# Mutational analysis of a nanobody designed against a Brevibacterium YlxR domain-containing protein

Target sequence: MVSSNSAPERMCIGCRARAPQNDLLRLVLQTEPLRIAVDEDRALPGRGAWIHPQADCLEKAVKKSAFAAAFKQRIPRSAYEDHGKWLQKMDNK

Starting nanobody sequence: QVQLQESGGGVVGPGGSLRLACAFSGRGFSKMNMAWFRQTPGEERDFVAAINSDGSKTSYGDFVEGRFTITRDNAKNTVNLQMNFLKPEDTADYYCAAFLSSFEGKLIVYWGQGTQVTVSS

Folding the sequences together gives this model.
């Protein structure tokens, strides 16, 4: 008999679908400077948000101000845009 | 679980060459944009080079001045940085990164552990 594990499910802040947390990235808000960081080891303290590792979900989160809602404060574009012209040259995928 | 592992760092004299490699283990390499960053102690990471998911577009930091070339091999899940005409100012830890890019936002999602490059006379 195959034993099933009930992995915690989280809601992706981009598409709003629920998924096992192992399918999602955990995001935390760092301060000084204010920055969205991926918590790869799920070890960083603080409020977490969850997102699929997909460009579509990132785009939805940005367009709907999902970071501000998740972290309960204003989130400047510099916190997730990672600034600089190298990012703009890569906008097309 | 995705992991990035850099290799190919070392010590070279000025004007020398090194070829860095980044091995991506896990799913989704062909959908990831990839980049190299570098860092000296006490400083923030500095952009070196980026390549989009199908390899059709590349970008370089201004200090590169045509000396470095980023490439990727989606069949082998690797990214390389060919570094030529190295200067002492290129001495740093070099990090591979994977990032997602959309029209409105970008997010670095995975970082490698770094490989040291030292250029000394």
């Amino acid at each position: 008999m195959v034993s099933s594990n009930s992995a915690p499910e989280r809601m992706c802040i981009g598409c709003r679908a629920r998924a096992p947390q192992n399918d999602l990235l955990r995001l935390v808000l760092q301060t000084e400077p204010l920055r969205i960081a991926v918590d790869e080891d799920r070890a960083l303290p603080g409020r977490g948000a969850w997102i699929h590792p997909q460009a579509d979900c990132l785009e939805k989160a940005v367009k709907k101000s999902a970071f501000a809602a998740a972290f309960k404060q204003r989130i400047p574009r510099s916190a997730y845009e990672d600034h600089g012209k190298w990012l703009q040259k890569m906008d097309n995928k | 679980q995705v992991q990035l592992q850099e290799s190919g760092g070392g010590v070279v004299g000025p004007g020398g060459s090194l070829r860095l490699a980044c091995a991506f283990s896990g799913r989704g390499f062909s959908k990831m944009n990839m980049a190299w960053f570098r860092q000296t102690p006490g400083e923030e990471r500095d952009f070196v080079a980026a390549i989009n998911s199908d390899g059709s577009k590349t970008s370089y930091g201004d200090f590169v001045e045509g000396r470095f070339t980023i490439t990727r091999d989606n069949a082998k899940n690797t990214v390389n940085l060919q570094m030529n005409f190295l200067k002492p100012e290129d001495t740093a830890d070099y990090y591979c990164a994977a990032f997602l890019s959309s029209f409105e936002g970008k997010l670095i999602v995975y970082w490698g552990q770094g490989t040291q490059v030292t250029v000394s006379s």

The site on the target, a YlxR domain-containing protein from Brevibacterium, combined strand residues (Leu25, Val38), helical residues (Leu58, Tyr80, Trp86, Leu87) and neighbouring loops. The starting nanobody engaged it mainly through its third complementarity-determining region (CDR3), while framework residues Phe37 and Phe47 lay against target Trp86. Nothing was measured: all structures and effects on binding were computed. Each mutant was built on, and compared with, the best design so far, termed the template.

## Glu104Phe

With Glu104Phe, the predicted complex seemed more loosely bound, and the template was kept. In CDR3, Glu104 had formed a salt bridge with target Arg77. Phenylalanine cannot supply that charge pairing, although the mutant could not be placed reliably enough to show what the ring did instead.

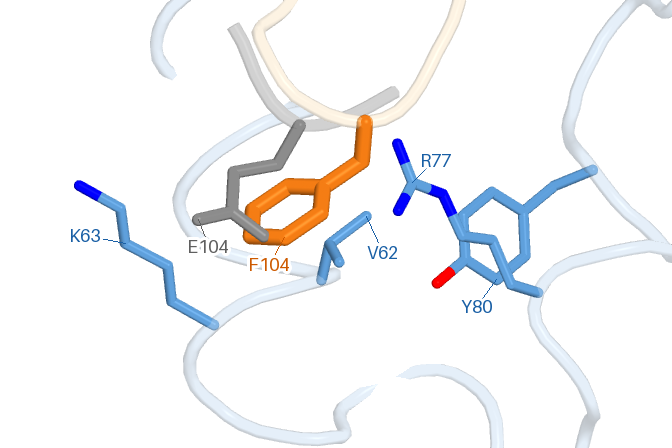
Glu104Phe near target Val62, Lys63, Arg77 and Tyr80, with the old side chain in gray, the new in orange and target residues in blue. Throughout, dashed lines are the polar contacts of just the one model drawn; a bond that most other predictions lack is treated as absent in the text.

## Ser101Ala

With Ser101Ala in place, the binder appeared to match the template in predicted binding, and the mutation was not adopted. This CDR3 serine had grazed target Ala55 and Asp91, and alanine sat just as lightly against target Ala55 and Leu58. The hydroxyl therefore probably contributed little.

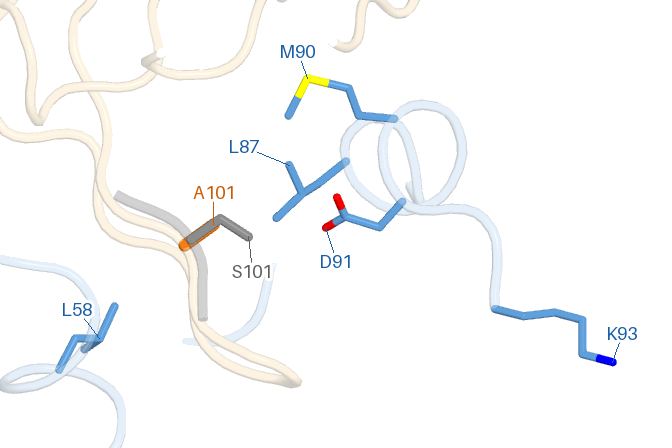
Ser101Ala with target Leu58, Leu87, Met90, Asp91 and Lys93.

## Ala50Phe and Tyr110His

Once Ala50Phe and Tyr110His were introduced, the nanobody became a weaker binder in the prediction, and both were discarded. Ala50 in CDR2 had rested against target Met90, and Tyr110 in CDR3 against target Leu25. Crowding by phenylalanine or poorer nonpolar contact by histidine was plausible, but the mutant's placement was uncertain and the two effects could not be separated.

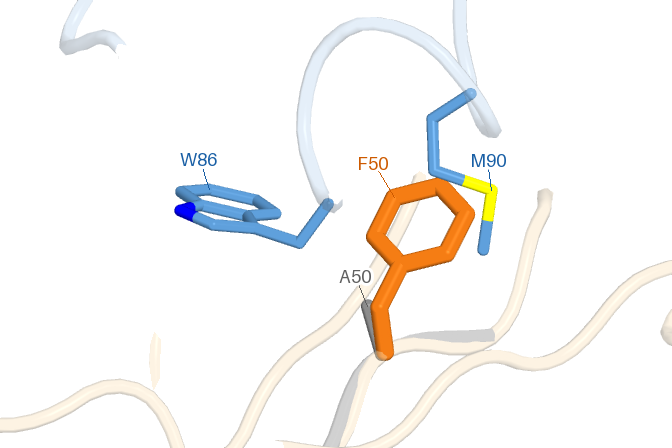
Ala50Phe near target Trp86 and Met90, with the mutant superimposed on the template's pose.

## Leu107Pro

Relative to the template, Leu107Pro was predicted to be detrimental to binding and was rejected. The CDR3 leucine had bridged target Val38, on a strand, and Leu58, on a helix. No dependable arrangement emerged for the mutant, but proline has less reach and restricts the backbone, either of which could have disrupted this hydrophobic contact.

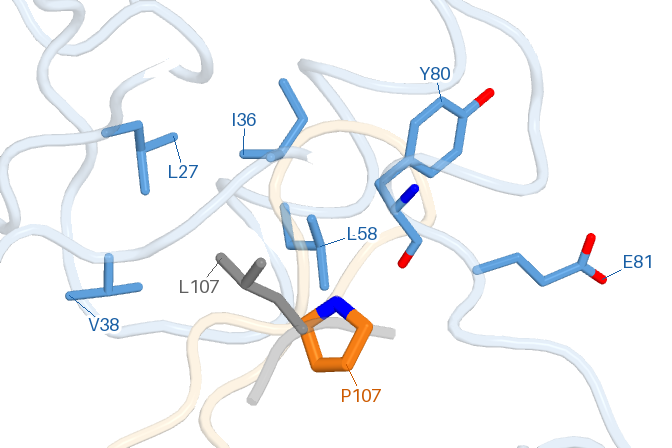
Leu107Pro overlaid on the template's pose, among target Leu27, Ile36, Val38, Leu58 and Tyr80.

## Gly105Ala

Gly105Ala moved predicted binding upward, and the mutant became the template. Gly105 in CDR3 had only skimmed target Leu58, Val62 and Tyr80, whereas alanine settled against Leu58 and Tyr80. Its methyl group probably filled a small hydrophobic space between these helical residues, and it may also have steadied the binder's loop.

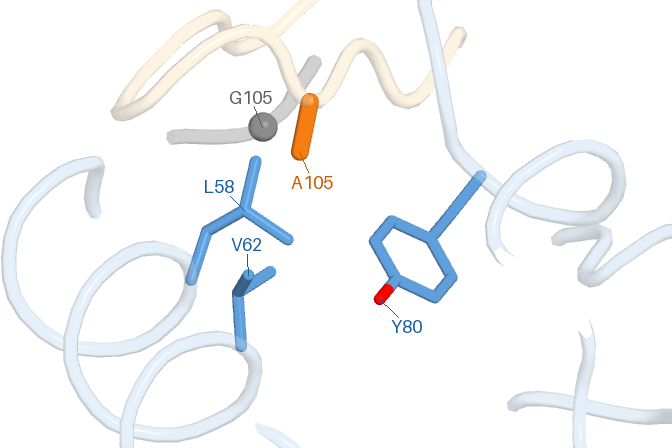
Gly105Ala beside target Leu58, Val62 and Tyr80.

## Leu100Tyr

With Leu100Tyr, the modelled complex seemed far more loosely bound, so leucine was retained. This CDR3 residue had lain against Pro53 and Gln54 in a target loop. The mutant had no well-defined binding mode, leaving only the inference that a longer, rigid aromatic side chain fitted this surface poorly.

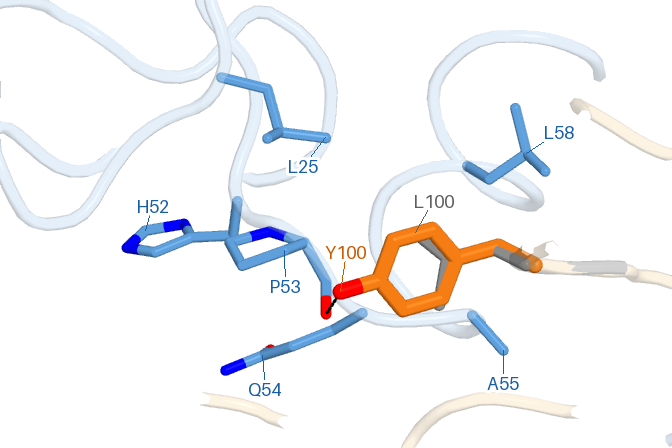
Leu100Tyr with target Leu25, His52, Pro53, Gln54, Ala55 and Leu58.

## Ser59Gly

With Ser59Gly in place, the binder was predicted to outbind the template, which it replaced. Ser59 in CDR2 had hydrogen-bonded to the backbone of target Trp86 and contacted target Lys89 and Met90; glycine merely brushed the latter two. Elsewhere, however, the backbones of binder Gly55 and Ser56 gained hydrogen bonds to target Lys93, and binder Phe103 met target Glu59. Glycine may have let CDR2 settle against the target's C-terminal loop, outweighing the local loss.

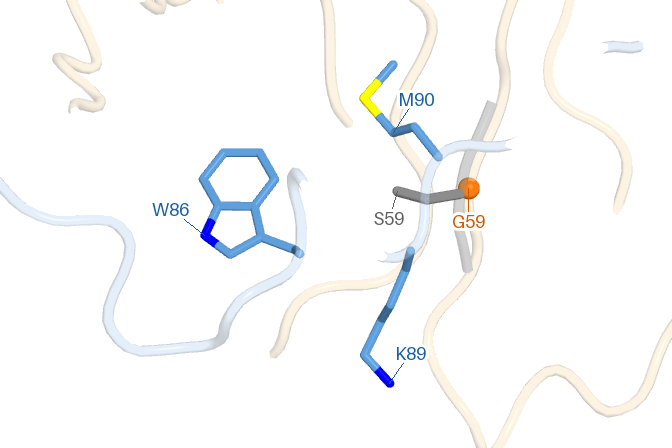
Ser59Gly next to target Trp86, Lys89 and Met90.

## Phe99Gly

Once Phe99Gly was introduced, the nanobody became a far weaker predicted binder, and the template stood. The CDR3 ring had packed against target Trp86 and Leu87, whereas glycine scarcely reached Trp86. Binder Asn33 and Phe47 gained contacts, but both CDR2 hydrogen bonds to target Lys93 disappeared, as did the contact of binder Lys57 with target Asp91. The ring seemed to be a hydrophobic anchor that also helped to position CDR2.

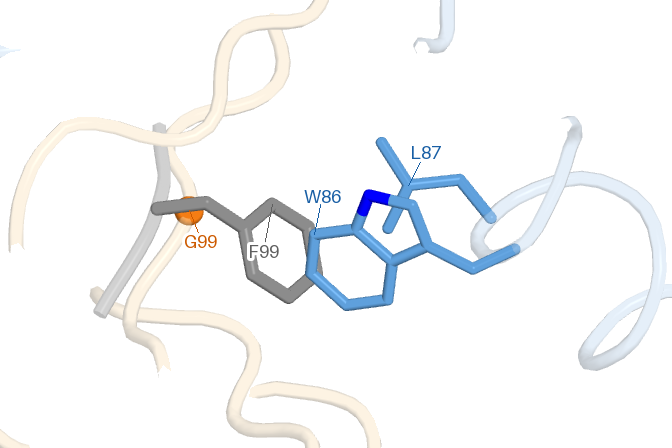
Phe99Gly opposite target Trp86 and Leu87.

## Ile108Phe

Ile108Phe was computed to be strongly detrimental relative to the template and was dropped. Ile108 in CDR3 had made only marginal contact with target Val38 and Trp86, and the mutant could not be positioned with confidence. These contacts did not explain so large a loss, though the ring may have disturbed the shape of CDR3.

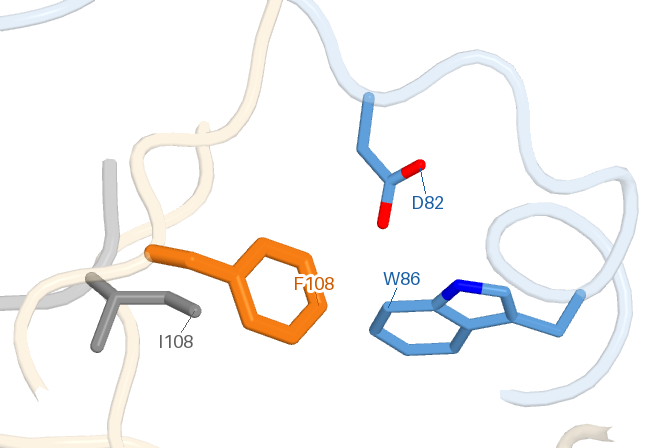
Ile108Phe with target Asp82 and Trp86.

## Phe103Pro and Val109Ala

For Phe103Pro with Val109Ala, the direction of predicted binding was upward, and both CDR3 mutations entered the template. Phe103 had leaned on target Glu59 and Lys63, whereas proline only approached Glu59; Ala109 preserved valine's contact with target Leu25. Binder Lys57 gained contact with target Asn92, while binder Gly55 lost its hydrogen bond to target Lys93, and binder Glu104 and Lys106 lost polar interactions with target Asp82. The contacts did not readily explain the improvement. A stiffer loop or a closer fit was possible, but neither mutation could be credited alone.

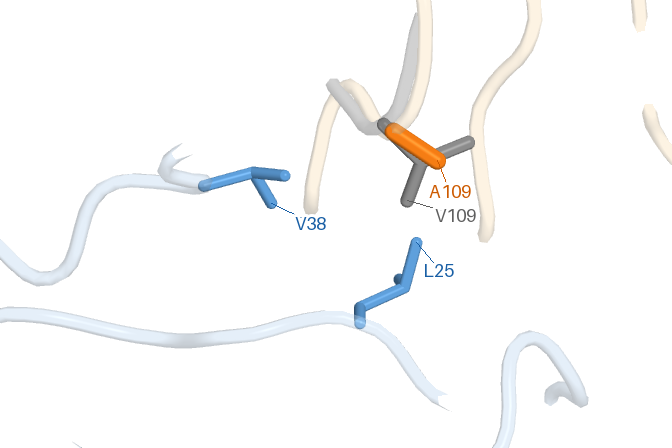
Val109Ala beside target Leu25 and Val38.

## Gly28Phe

With Gly28Phe, the computed complex seemed much more loosely bound, and the mutant was set aside. Gly28 in CDR1 had made no consistent contact. Phenylalanine reached target Asp23, Leu25 and Pro53, and binder Arg27 gained hydrogen bonds. However, binder Lys57, Thr58 and Leu100 lost their respective interactions with target Asn92, Asp91 and Gln54. The new CDR1 patch apparently came at the expense of more valuable contacts.

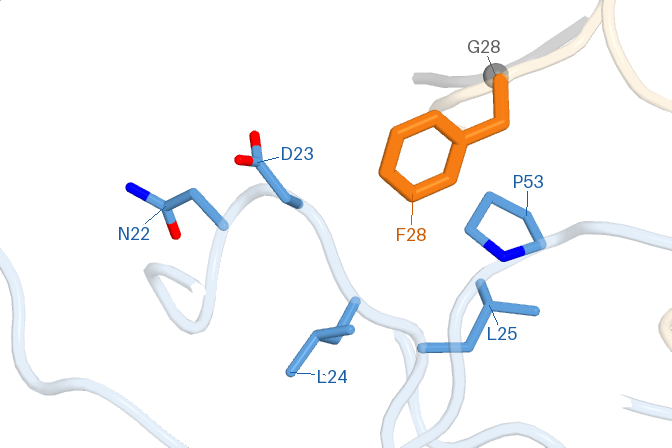
Gly28Phe near target Asn22, Asp23, Leu24, Leu25 and Pro53, with the template superimposed on the mutant's pose.

## Tyr110Ile

With Tyr110Ile in place, the binder was predicted to underperform the template by a wide margin, so tyrosine stayed. Tyr110 had spanned target Leu25 and Glu40, but isoleucine reached only Glu40. Binder Lys106 also exchanged its backbone hydrogen bond with target Tyr80 for one with Asp82. The large ring may have been needed both to cover the target's Leu25 and to keep CDR3 aligned.

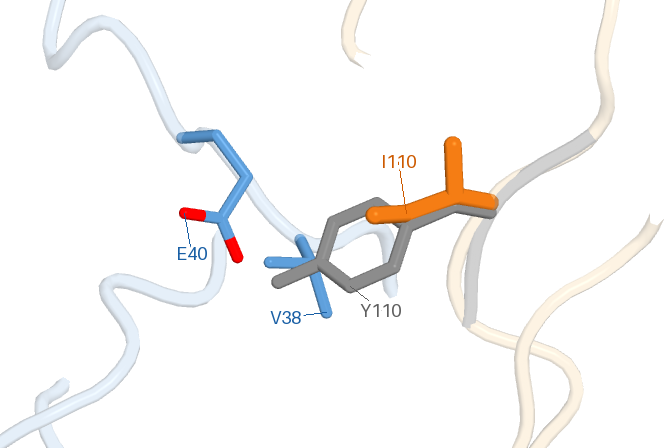
Tyr110Ile near target Val38 and Glu40, with the template overlaid on the mutant's pose.

## Asn33Leu

Once Asn33Leu was introduced, the nanobody became a much weaker binder in the model, and the mutation was not kept. Asn33 in CDR1 had lacked a stable partner, whereas leucine contacted target Leu87 and Met90. Although binder Leu107 also gained contacts, binder Lys57 and Thr58 lost their hold on the target's Asp91–Asn92 segment, and binder Glu104 came close to target Glu59. Displacement of CDR2 and repulsion between the glutamates plausibly outweighed the added hydrophobic contact.

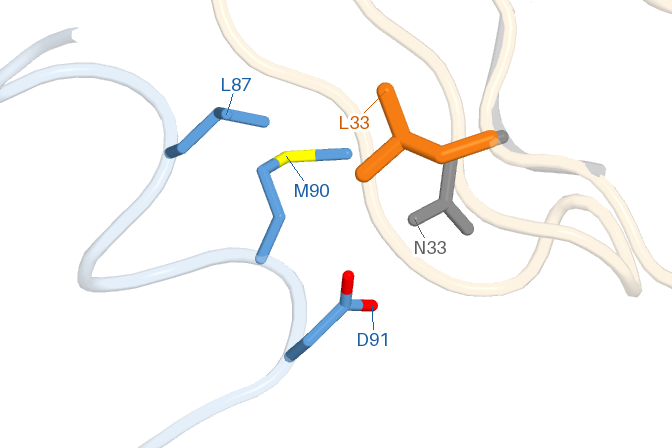
Asn33Leu near target Leu87, Met90 and Asp91, with the template placed on the mutant's pose.

## Leu107Val

Compared with the template, Leu107Val was expected to be highly detrimental to binding and was rejected. In this template, Leu107 reached target strand residues Leu27 and Val38. Valine contacted target Leu58 instead, and binder Lys57 parted from target Asp91. Together with the proline mutant, this suggested that the position required leucine's length as well as its hydrophobicity.

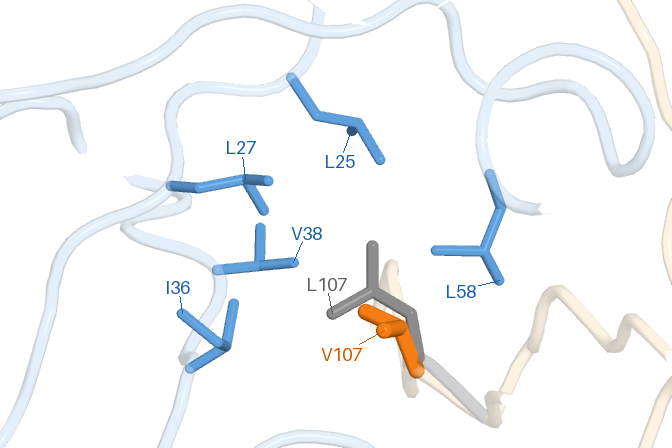
Leu107Val among target Leu25, Leu27, Ile36, Val38 and Leu58.

## Leu100Tyr on the updated template

Leu100Tyr, now made on the updated template, sent predicted binding sharply downward and was again discarded. Leucine had still rested on target Pro53 and Gln54, and tyrosine again left the binding mode unresolved. The same result in two backgrounds strengthened the inference that this site suited a smaller aliphatic side chain.

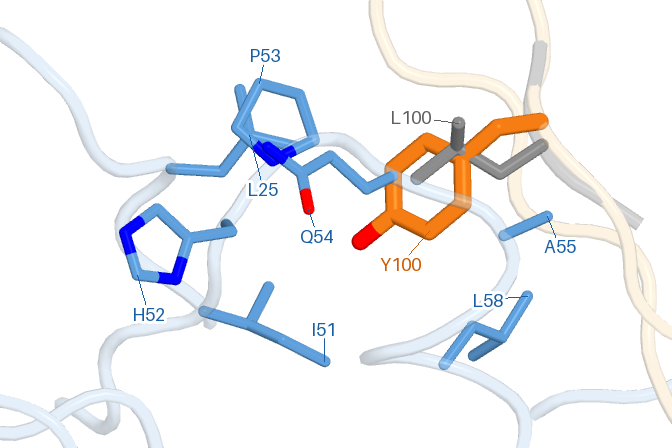
Leu100Tyr with target Leu25, Ile51, His52, Pro53, Gln54, Ala55 and Leu58.

## Glu104Tyr

With Glu104Tyr, the predicted complex seemed far more loosely bound, and glutamate was kept. In this template, Glu104 only grazed target Val62, Arg77, Tyr80 and Glu81. Tyrosine lay against target Glu59, Val62 and Lys63, while binder Lys57 lost contact with target Asp91. Since the original salt bridge was already absent, its loss could not explain both aromatic mutants; a bulky ring here may instead have shifted the binder.

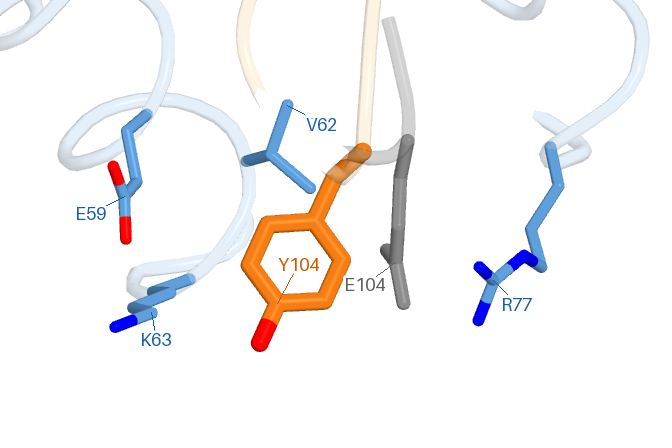
Glu104Tyr beside target Glu59, Val62, Lys63 and Arg77.

## Ser53Gly and Ala109Val

With Ser53Gly and Ala109Val in place, the binder appeared to fall short of the template in predicted binding, and neither was adopted. Position 53 in CDR2 made no persistent contact with either residue. Val109 kept alanine's contact with target Leu25 and added Val38, while binder Ile108 gained contact with target Trp86. These gains did not account for the decline, which could have arisen from either mutation.

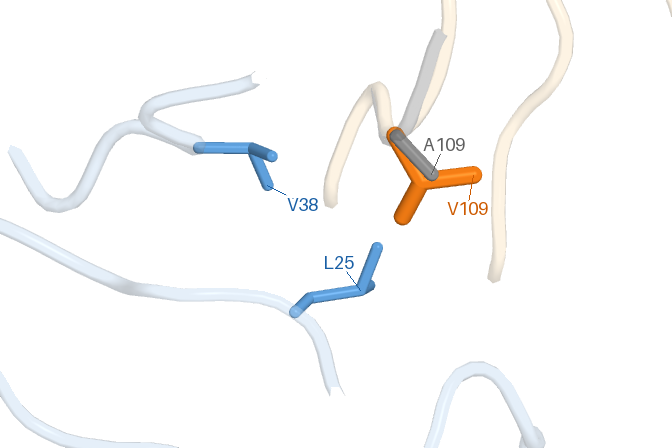
Ala109Val with target Leu25 and Val38.

## The design carrying Ser59Gly, Phe103Pro, Gly105Ala and Val109Ala

Sequence of the best design: QVQLQESGGGVVGPGGSLRLACAFSGRGFSKMNMAWFRQTPGEERDFVAAINSDGSKTGYGDFVEGRFTITRDNAKNTVNLQMNFLKPEDTADYYCAAFLSSPEAKLIAYWGQGTQVTVSS

This design was predicted to bind far better than the starting nanobody, and its interface was modelled with confidence.

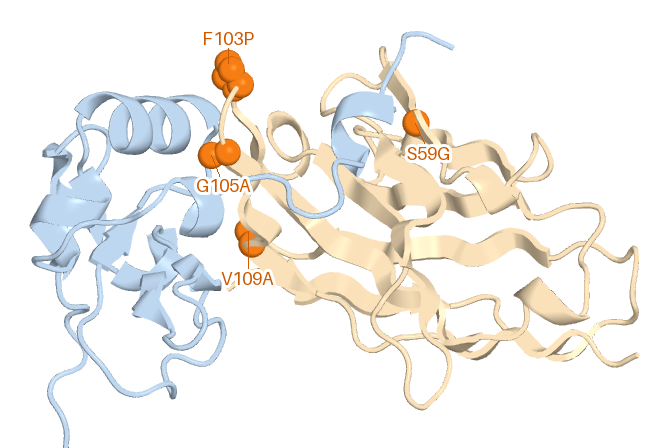
The final complex, with the target in pale blue, the binder in pale orange and side chains that differ from the start as orange spheres.

## What the target required of a binder

The predictions favoured a closely fitted, largely hydrophobic CDR3. Binder position 99 called for an aromatic ring against target Trp86 and Leu87, with binder Phe37 and Phe47 also covering the tryptophan. Leucine was preferred at binder position 100, against target Pro53 and Gln54, and at 107, reaching target Leu27 and Val38. Tyrosine suited binder position 110, across target Leu25 and Glu40, and alanine suited 105, between target Leu58 and Tyr80.

Polar interactions framed this core. Binder Thr58, Lys106 and Trp111 formed backbone hydrogen bonds to target Asp91, Tyr80 and Glu40, respectively, and binder Asp62 formed a salt bridge with target Lys89. The predictions favoured keeping CDR2 against the target's C-terminal loop, with glycine at binder position 59. Binder Pro103 and Ala109 were favoured together, although their separate contributions remained unknown.

The changes to avoid in the binder, according to the predictions, were shortening the anchors at 99, 107 and 110, placing aromatic rings at 28, 100, 104 or 108, and introducing leucine at 33. Added bulk often created local contacts while established ones elsewhere were lost, and the only enlargement that improved predicted binding was a single methyl group.